# Minibinder variants against a Lactobacillaceae 4-oxalocrotonate tautomerase-like domain-containing protein

Target sequence: MPYLRVRIASPKTTVTSQQVAAMLTQLAVDKLGKAGAVAAVDVHFTDPNDWFIGAKSVAETNETSFFVEIKITESTNSRDDKAAFIKSTFENMSQFFPNVSPTSYVVLQDVASDSWGYGGKTQEYRYIAGDAH

Starting binder: MKVSKRQLRVMVRKVGYARSKGFSEEQGKQALANYARQIGASPAEAREFAESIWRWMDERGLNSLSDDQVEEFIARL

Structure prediction before any mutation:
């Protein structure tokens, strides 16, 4: 159900896309009550020379920075759930990667149920259809 | 139904959301079926849970649920 997009600029690391995706999938389950089996995660490692904070590359500062974006159906999570997800994502990324900058963003996007979906069906359809195939 | 407390909250919020979008009573009762299958819960028990939420909202004249109302419903379980 959730869609996550992850972009990371980091110093030398052995952390894989699979490790990041597994961790984020588990956080979506644990903090947001989402179904892990339908969580889609897109992980991209960006060249640190192409990532800038305060107009300085993170290659220059020897920092890690990231952008984590997650789309969820609106009204399915409280403000406290969202705060917990943001906090835990930052903490877990900081355990995975060295020198994580506080200028690393986590964004939750609430999406109206008729405005997104998976398998060619809207989230609204999945509310209405019940057990329909 | 064997679900976490967080998943119970998600279920209550899904029914409240369905009602706020003008779904019918039958559509509100069905609103949890897909989610229940995805998390390994019984769709039949989820339907009964959705019915109890819908009835609770009816009794109070509610067309949506605030965060406090979600917690109020959960506290009665």
């Amino acid at each position: 159900m959730p869609y996550l997009r992850v972009r990371i600029a980091s110093p030398k690391t052995t952390v894989t896309s699979q490790q990041v995706a597994a961790m984020l999938t588990q956080l979506a389950v644990d903090k947001l009550g989402k179904a892990g089996a339908v969580a889609a995660v897109d992980v991209h490692f960006t060249d640190p020379n192409d990532w800038f904070i305060g107009a300085k590359s993170v290659a220059e500062t020897n920092e890690t920075s990231f952008f984590v974006e997650i789309k969820i159906t609106e009204s399915t999570n409280s403000r406290d759930d969202k705060a917990a997800f943001i906090k835990s994502t930052f903490e877990n990324m900081s355990q995975f990667f060295p020198n994580v900058s506080p200028t690393s963003y986590v964004v939750l996007q609430d999406v109206a149920s008729d405005s997104w979906g998976y398998g060619g069906k809207t989230q609204e359809y999945r509310y209405i259809a019940g057990d329909a195939h | 139904m064997k679900v976490s407390k967080r998943q119970l909250r998600v279920m209550v919020r899904k029914v409240g959301y369905a009602r706020s979008k003008g779904f019918s009573e039958e559509q509100g009762k069905q609103a949890l079926a897909n989610y229940a299958r995805q998390i390994g819960a019984s769709p039949a028990e989820a339907r009964e849970f959705a019915e109890s939420i819908w009835r609770w909202m009816d009794e109070r004249g509610l067309n949506s649920l605030s965060d406090d109302q979600v917690e109020e419903f959960i506290a009665r379980l």

All structures here are predictions, and the binding outcomes were computed from them, not measured.

## The binder's first two helices

The first design combined Arg6Asp and Lys14Asn in helix 1. Binder Arg6 had touched target Lys31 and Leu32 and formed a salt bridge with Asp81, while binder Lys14 lay against target Tyr127. Predicted binding was reduced, so the starting binder remained the incumbent. No reliable pose emerged, though an aspartate might be repelled by target Asp81.

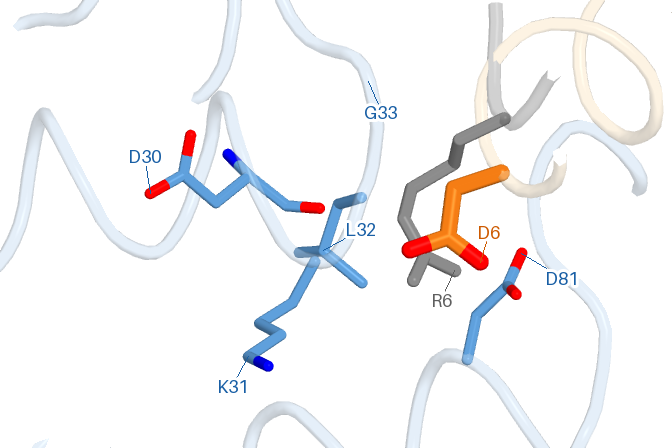
Arg6Asp near target Lys31, Leu32 and Asp81, with the old side chain gray, the new one orange and target residues blue. These views use one predicted model apiece and draw its polar contacts as dashes; the discussion ignores those that don't recur across predictions.

Ala31Thr changed a helix 2 residue resting on target Tyr127, and Pro43His a helix 3 residue with no consistent target contact. The pair gave a predicted loss. The binder could not be placed with confidence, so crowding by the branched threonine is only a possibility.

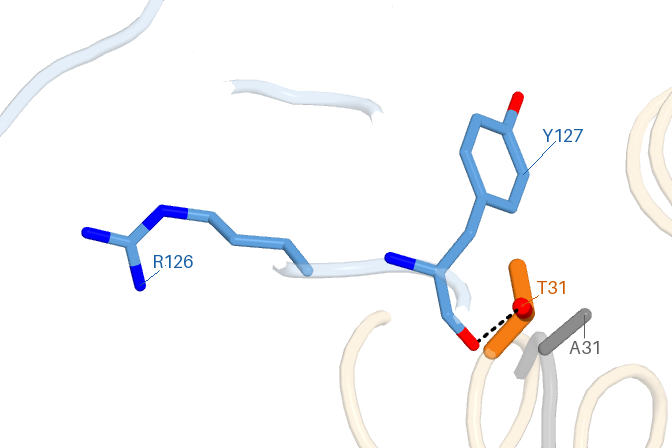
Ala31Thr beside target Arg126 and Tyr127.

Gln27Ala and Gln30His came together in helix 2, where Gln27 had leaned on target Ile128 and Gln30 had grazed target residues 127–130. Predicted binding improved, and this design became the incumbent. Binder His30 hydrogen-bonded to the target backbone at Tyr127, Ile128 and Gly130, while Ala27 just brushed target Tyr127. Binder Ala18 and Asn34 also gained contacts, although Lys21 lost its salt bridge to target Glu74. The backbone bonds may explain the gain, but neither replacement was tested alone.

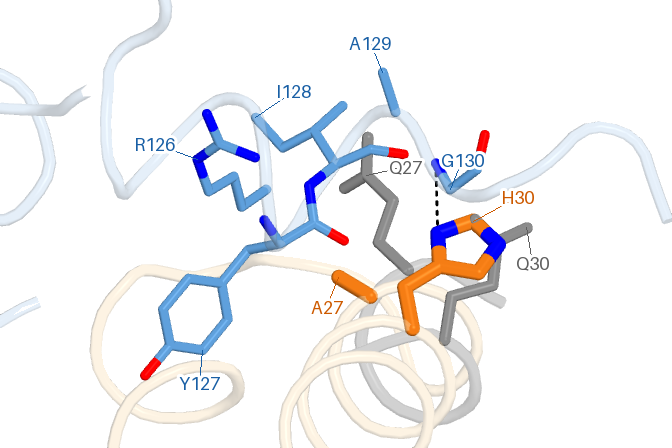
Gln27Ala and Gln30His along target Arg126 to Gly130.

Arg6Gln replaced the arginine that paired with target Asp81 and bonded to the target backbone at Asp30 and Lys31. The predicted gain was large, and the replacement was carried forward. Binder Gln6 kept the packing and backbone bond at target Lys31 and met Asp81 with a hydrogen bond. A shorter, neutral amide may fit this site better, though the contacts hardly explain the size of the effect.

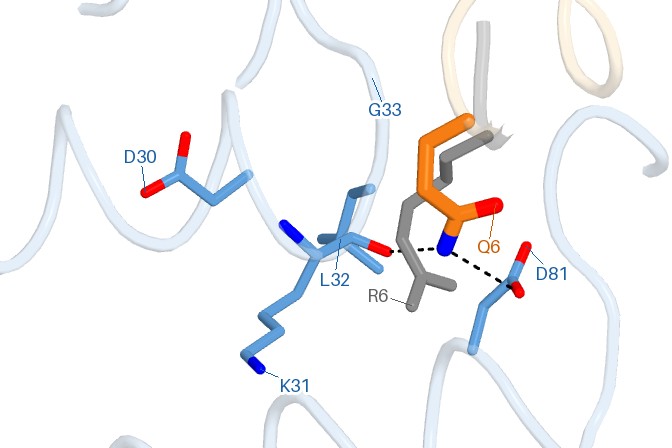
Arg6Gln near target Asp30, Lys31 and Asp81.

## The target's 74–78 loop and the surrounding surface

Asp67Gln removed a charge from helix 4, where the aspartate touched target Ser78. Predicted affinity decreased. The glutamine still touched that serine, but binder Arg13 left it for bonds to target Thr76 and Asp81. The aspartate may have helped position this arginine.

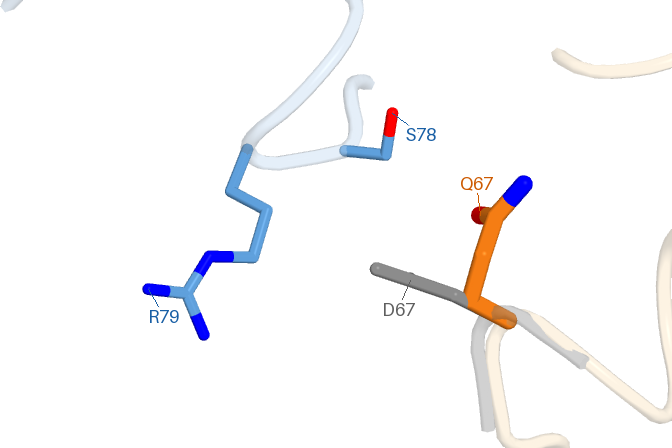
Asp67Gln beside target Ser78 and Arg79.

The next design paired Tyr17Ile with Asp67Tyr. Binder Tyr17, in helix 1, had hydrogen-bonded to target Glu74 and Ser113 and pressed against Ser75 and Tyr127; binder Asp67 had touched target Ser78. The design was predicted to bind much more weakly. It had no dependable pose, but isoleucine lacks both the ring and the hydroxyl that made the tyrosine's contacts.

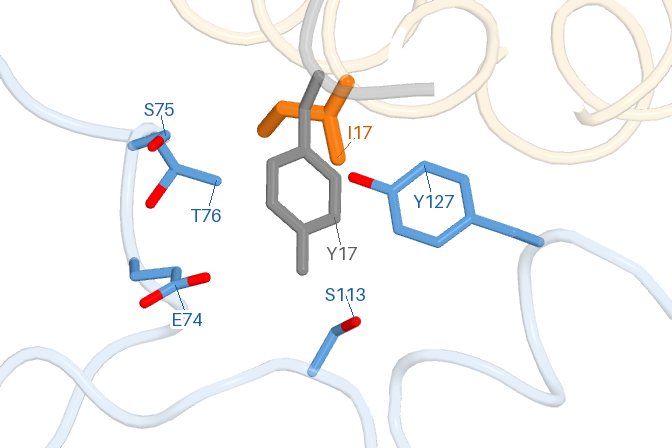
Tyr17Ile among target Glu74, Ser75, Ser113 and Tyr127.

Ala27Leu and Asn34Lys altered two helix 2 residues, the first lying against target Tyr127 and the second bonded to the backbone of target Arg126. A large predicted loss followed. The modelled placement was uncertain; leucine might be too bulky, or lysine a poor substitute for the short amide.

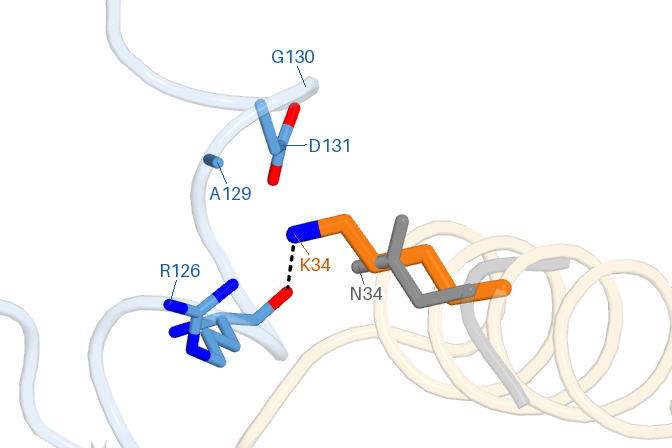
Asn34Lys near target Arg126, Ala129 and Asp131.

Gln6Arg was combined with Val10Glu in helix 1. Binder Gln6 had linked target Lys31 and Asp81, and Val10 had covered target Gly33. Predicted binding was sharply reduced, and no trustworthy pose was found. Besides undoing the earlier glutamine replacement, the design may have buried a charge against the target backbone.

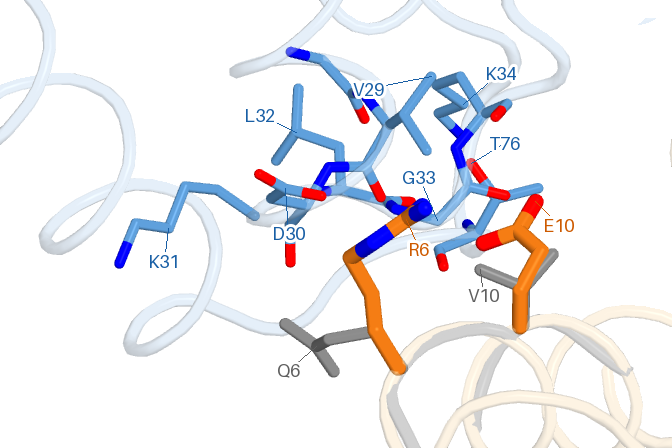
Gln6Arg and Val10Glu near target Lys31, Gly33 and Thr76, with the variant laid onto the earlier design's pose.

Arg37Leu removed a helix 2 salt bridge to target Asp131. It was predicted to be essentially harmless, and the incumbent stayed. The leucine found no lasting contact, suggesting that the salt bridge had contributed little, as is common for charge pairs exposed to water.

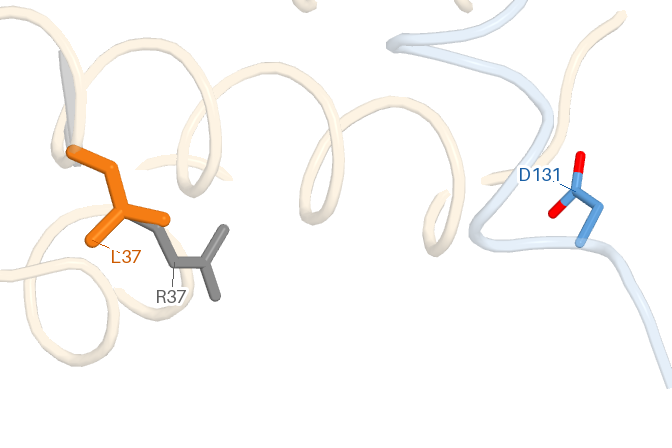
Arg37Leu beside target Asp131.

Arg13Ser and Tyr17Thr shortened two helix 1 side chains. The arginine had stretched along target Thr76, Asn77 and Ser78, and the tyrosine had reached target Glu74, Ser75, Ser113 and Tyr127. Predicted affinity fell steeply. Binder Ser13 touched only target Thr76, and Thr17 only target Ser75, where it made a backbone hydrogen bond. Both were probably too short to span the loop.

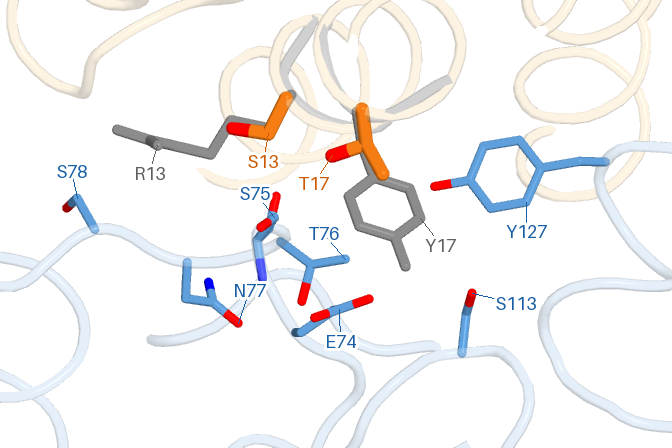
Arg13Ser and Tyr17Thr facing target residues 74–78, Ser113 and Tyr127.

Tyr17Asn changed only that tyrosine, with its bonds to target Glu74 and Ser113. This was predicted to be very harmful. The asparagine merely bonded to the backbone of target Ser75, and binder Lys14 lost its contact with target Tyr127. Polarity alone seems insufficient here: the ring probably both fills the site and carries the hydroxyl to its partners.

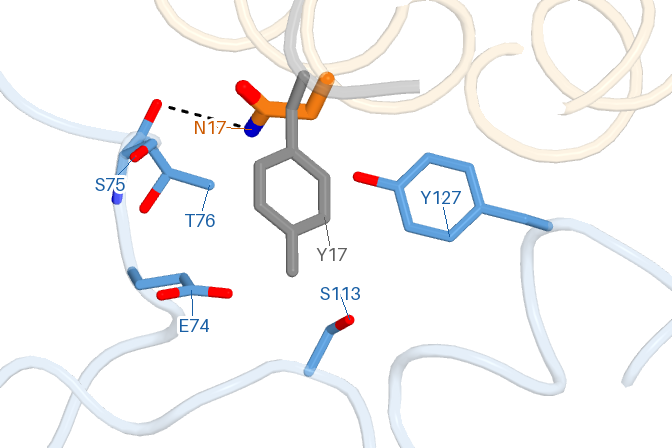
Tyr17Asn among target Glu74, Ser75, Ser113 and Tyr127.

Val10Leu enlarged the residue over target Gly33, while Arg13Ser trimmed the one along target residues 76–78. The result was a predicted loss. Binder Leu10 added a contact with target Thr76, but Ser13 could not reach target Asn77 or Ser78. The extra packing apparently did not make up for reduced coverage of the loop.

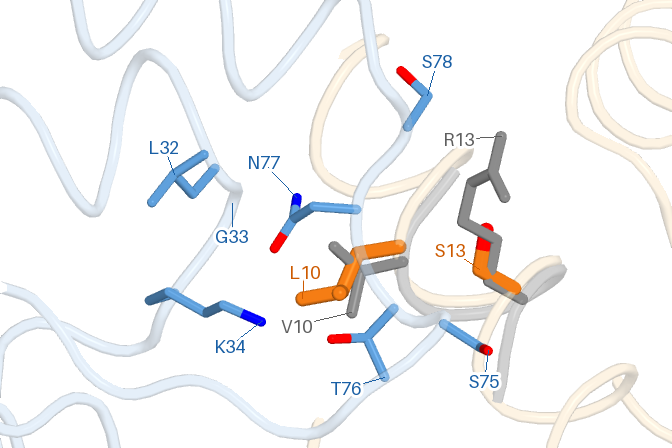
Val10Leu and Arg13Ser near target Gly33 and Ser75 to Ser78.

## Around target Tyr127 and the C-terminal tail

His30Asn and Arg37His changed the helix 2 residues that touched target Gly130 and paired with target Asp131, respectively. The design was predicted to bind more tightly and became the incumbent. Binder Asn30 kept the contact with target Gly130, and also lay against Tyr127 and bonded to its backbone. Binder His37 rested on target His133. Since position 37 had tolerated leucine, the asparagine is the likelier cause, though it was not isolated.

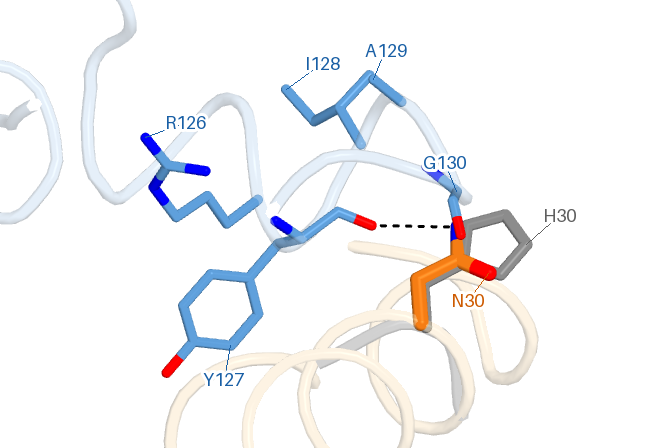
His30Asn along target Arg126 to Gly130.

Ala31Gly removed a methyl group from against target Tyr127, and His37Lys replaced the ring touching target His133. Predicted binding dropped greatly. The glycine only skimmed target Arg126 and Tyr127, and the lysine scarcely reached target Asp131 and His133. Lost packing and glycine's tendency to loosen helices could both have contributed.

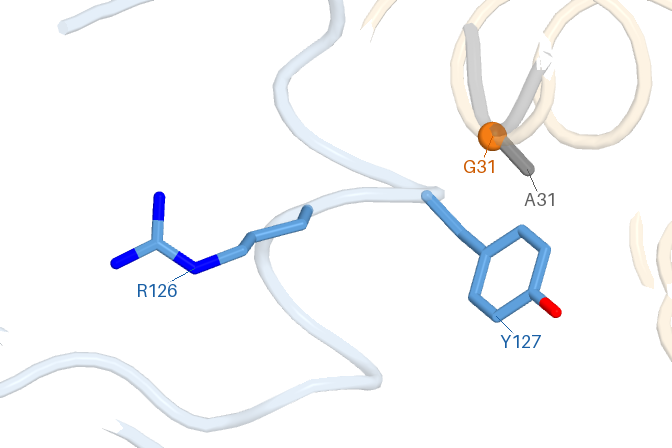
Ala31Gly beside target Arg126 and Tyr127.

Ala18Gln in helix 1 and Phe23Gln in the following loop made two neighbors of target Tyr127 polar; the phenylalanine had also touched target Glu124. There was a large predicted loss. Binder Gln18 still met target Tyr127, but Gln23 touched target Ile128 instead, and binder Tyr17 and Ala27 lost contact with the target tyrosine. That ring appears to prefer nonpolar surroundings.

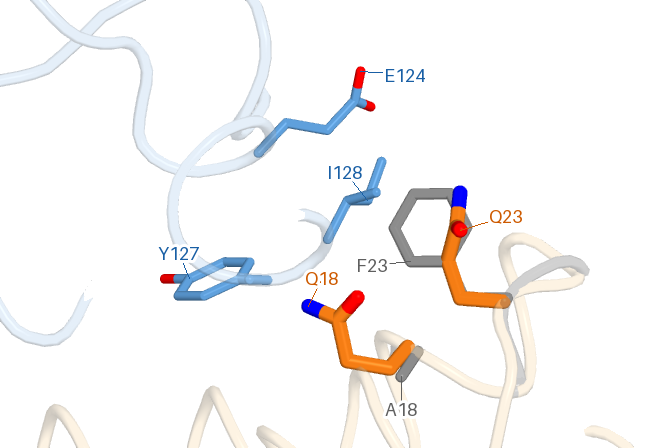
Ala18Gln and Phe23Gln near target Glu124, Tyr127 and Ile128.

Ala27Met and Ile39Trp added bulk at opposite ends of helix 2, where the old residues had touched target Tyr127 and Ala35, respectively. Predicted affinity decreased markedly. The methionine kept its contact, but the tryptophan had no stable partner. Binder Asn30 and Tyr35 lost their backbone bonds to target Tyr127 and Gly33 as other bonds formed, suggesting that the helix had shifted.

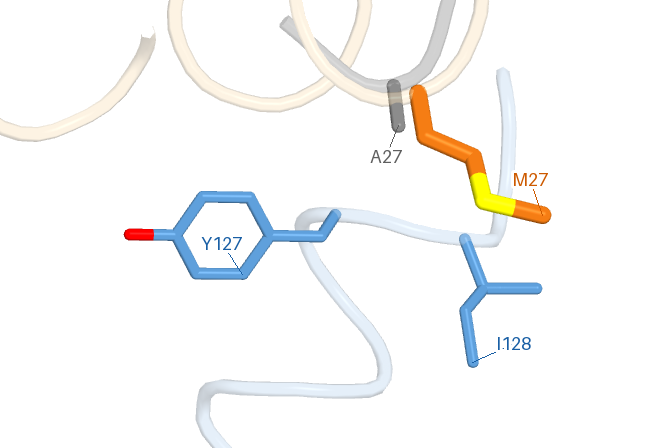
Ala27Met beside target Tyr127 and Ile128.

## The target-facing side of helix 1

Arg13Lys and Lys14Ile replaced the residues lying on target Ser75 to Ser78 and on target Tyr127, respectively. Much weaker binding was predicted. Binder Lys13 left the loop and only grazed target Glu124. Binder Ile14 touched target Tyr127, but binder Ala18, Phe23 and Ala27 no longer did, pointing to a change in how the binder sat.

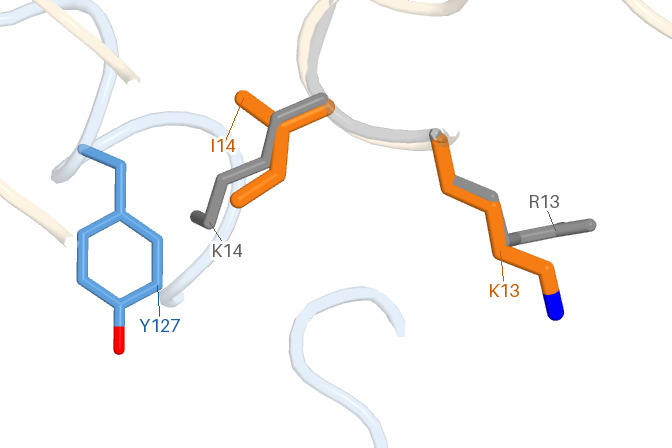
Arg13Lys and Lys14Ile near target Tyr127, with the old binder laid onto the new pose.

Gln6Arg, now on its own, replaced the amide bonded to target Lys31 and Asp81. Predicted binding was strongly reduced. The arginine kept the backbone bond and restored the salt bridge, while binder Asn30 lost its packing against target Tyr127. These contacts do not readily explain the loss, but swaps in both directions favored glutamine.

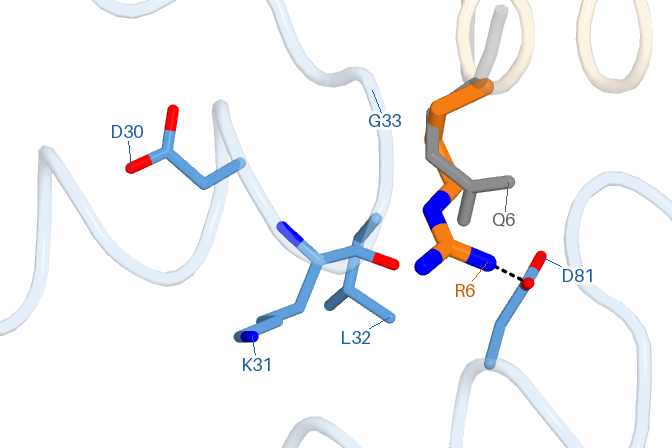
Gln6Arg near target Lys31 and Asp81.

Lys14Leu put a branched, nonpolar side chain where the lysine had lain along target Tyr127. It was predicted to be highly harmful. The leucine touched target Glu124 and Tyr127, yet binder Ala18, Phe23 and Ala27 all lost the tyrosine, as in the design carrying Ile14. A branched residue here may push the target's ring away from those partners.

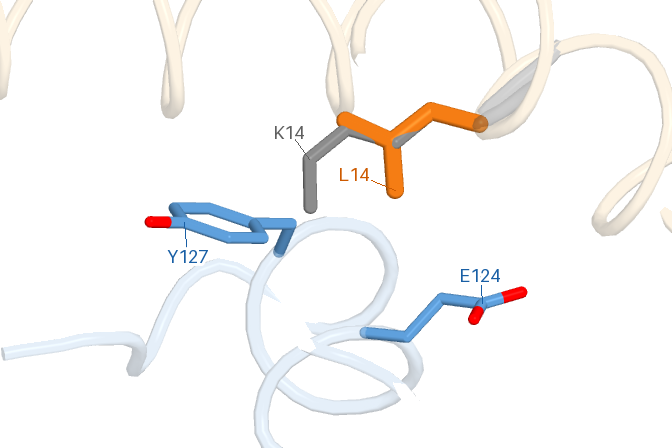
Lys14Leu near target Glu124 and Tyr127, with the old binder laid onto the new pose.

## The whole interface

The best design carried Arg6Gln, Gln27Ala, Gln30Asn and Arg37His, and was predicted to bind much more tightly than the starting binder.

Its sequence: MKVSKQQLRVMVRKVGYARSKGFSEEAGKNALANYAHQIGASPAEAREFAESIWRWMDERGLNSLSDDQVEEFIARL

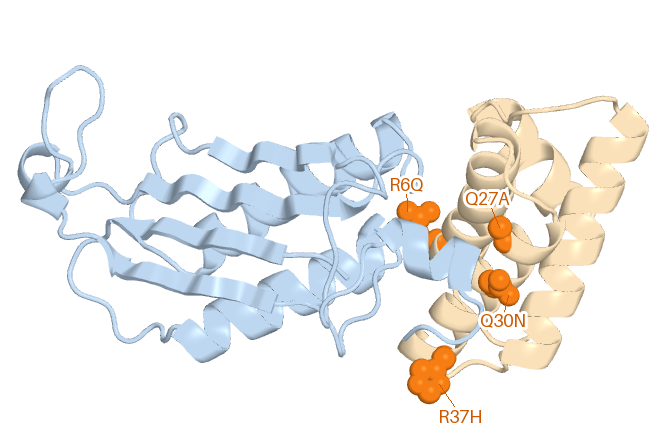
The final complex, with the target pale blue, the binder pale orange and side chains that differ from the start as orange spheres.

The predictions favored a binder that enclosed target Tyr127 with a flexible Lys14, aromatic Tyr17 and Phe23, and alanines at 18, 27 and 31. Binder Tyr17 also bonded to target Glu74 and Ser113, while the long Arg13 covered target residues 75–78, perhaps steadied by binder Asp67. Neutral amides at binder positions 6, 30 and 34 bonded to the target backbone, and aliphatic residues at 10 and 39 covered target Gly33 and Ala35. Binder position 37 did not need its salt bridge.

Single replacements argued most clearly against arginine at binder position 6, leucine at 14, a short polar residue at 17 and, less strongly, glutamine at 67. Paired replacements suggested, with less certainty, avoiding acids at 6 and 10, shorter side chains at 13, tryptophan at 39, and changes in the size or polarity of the nonpolar residues around target Tyr127.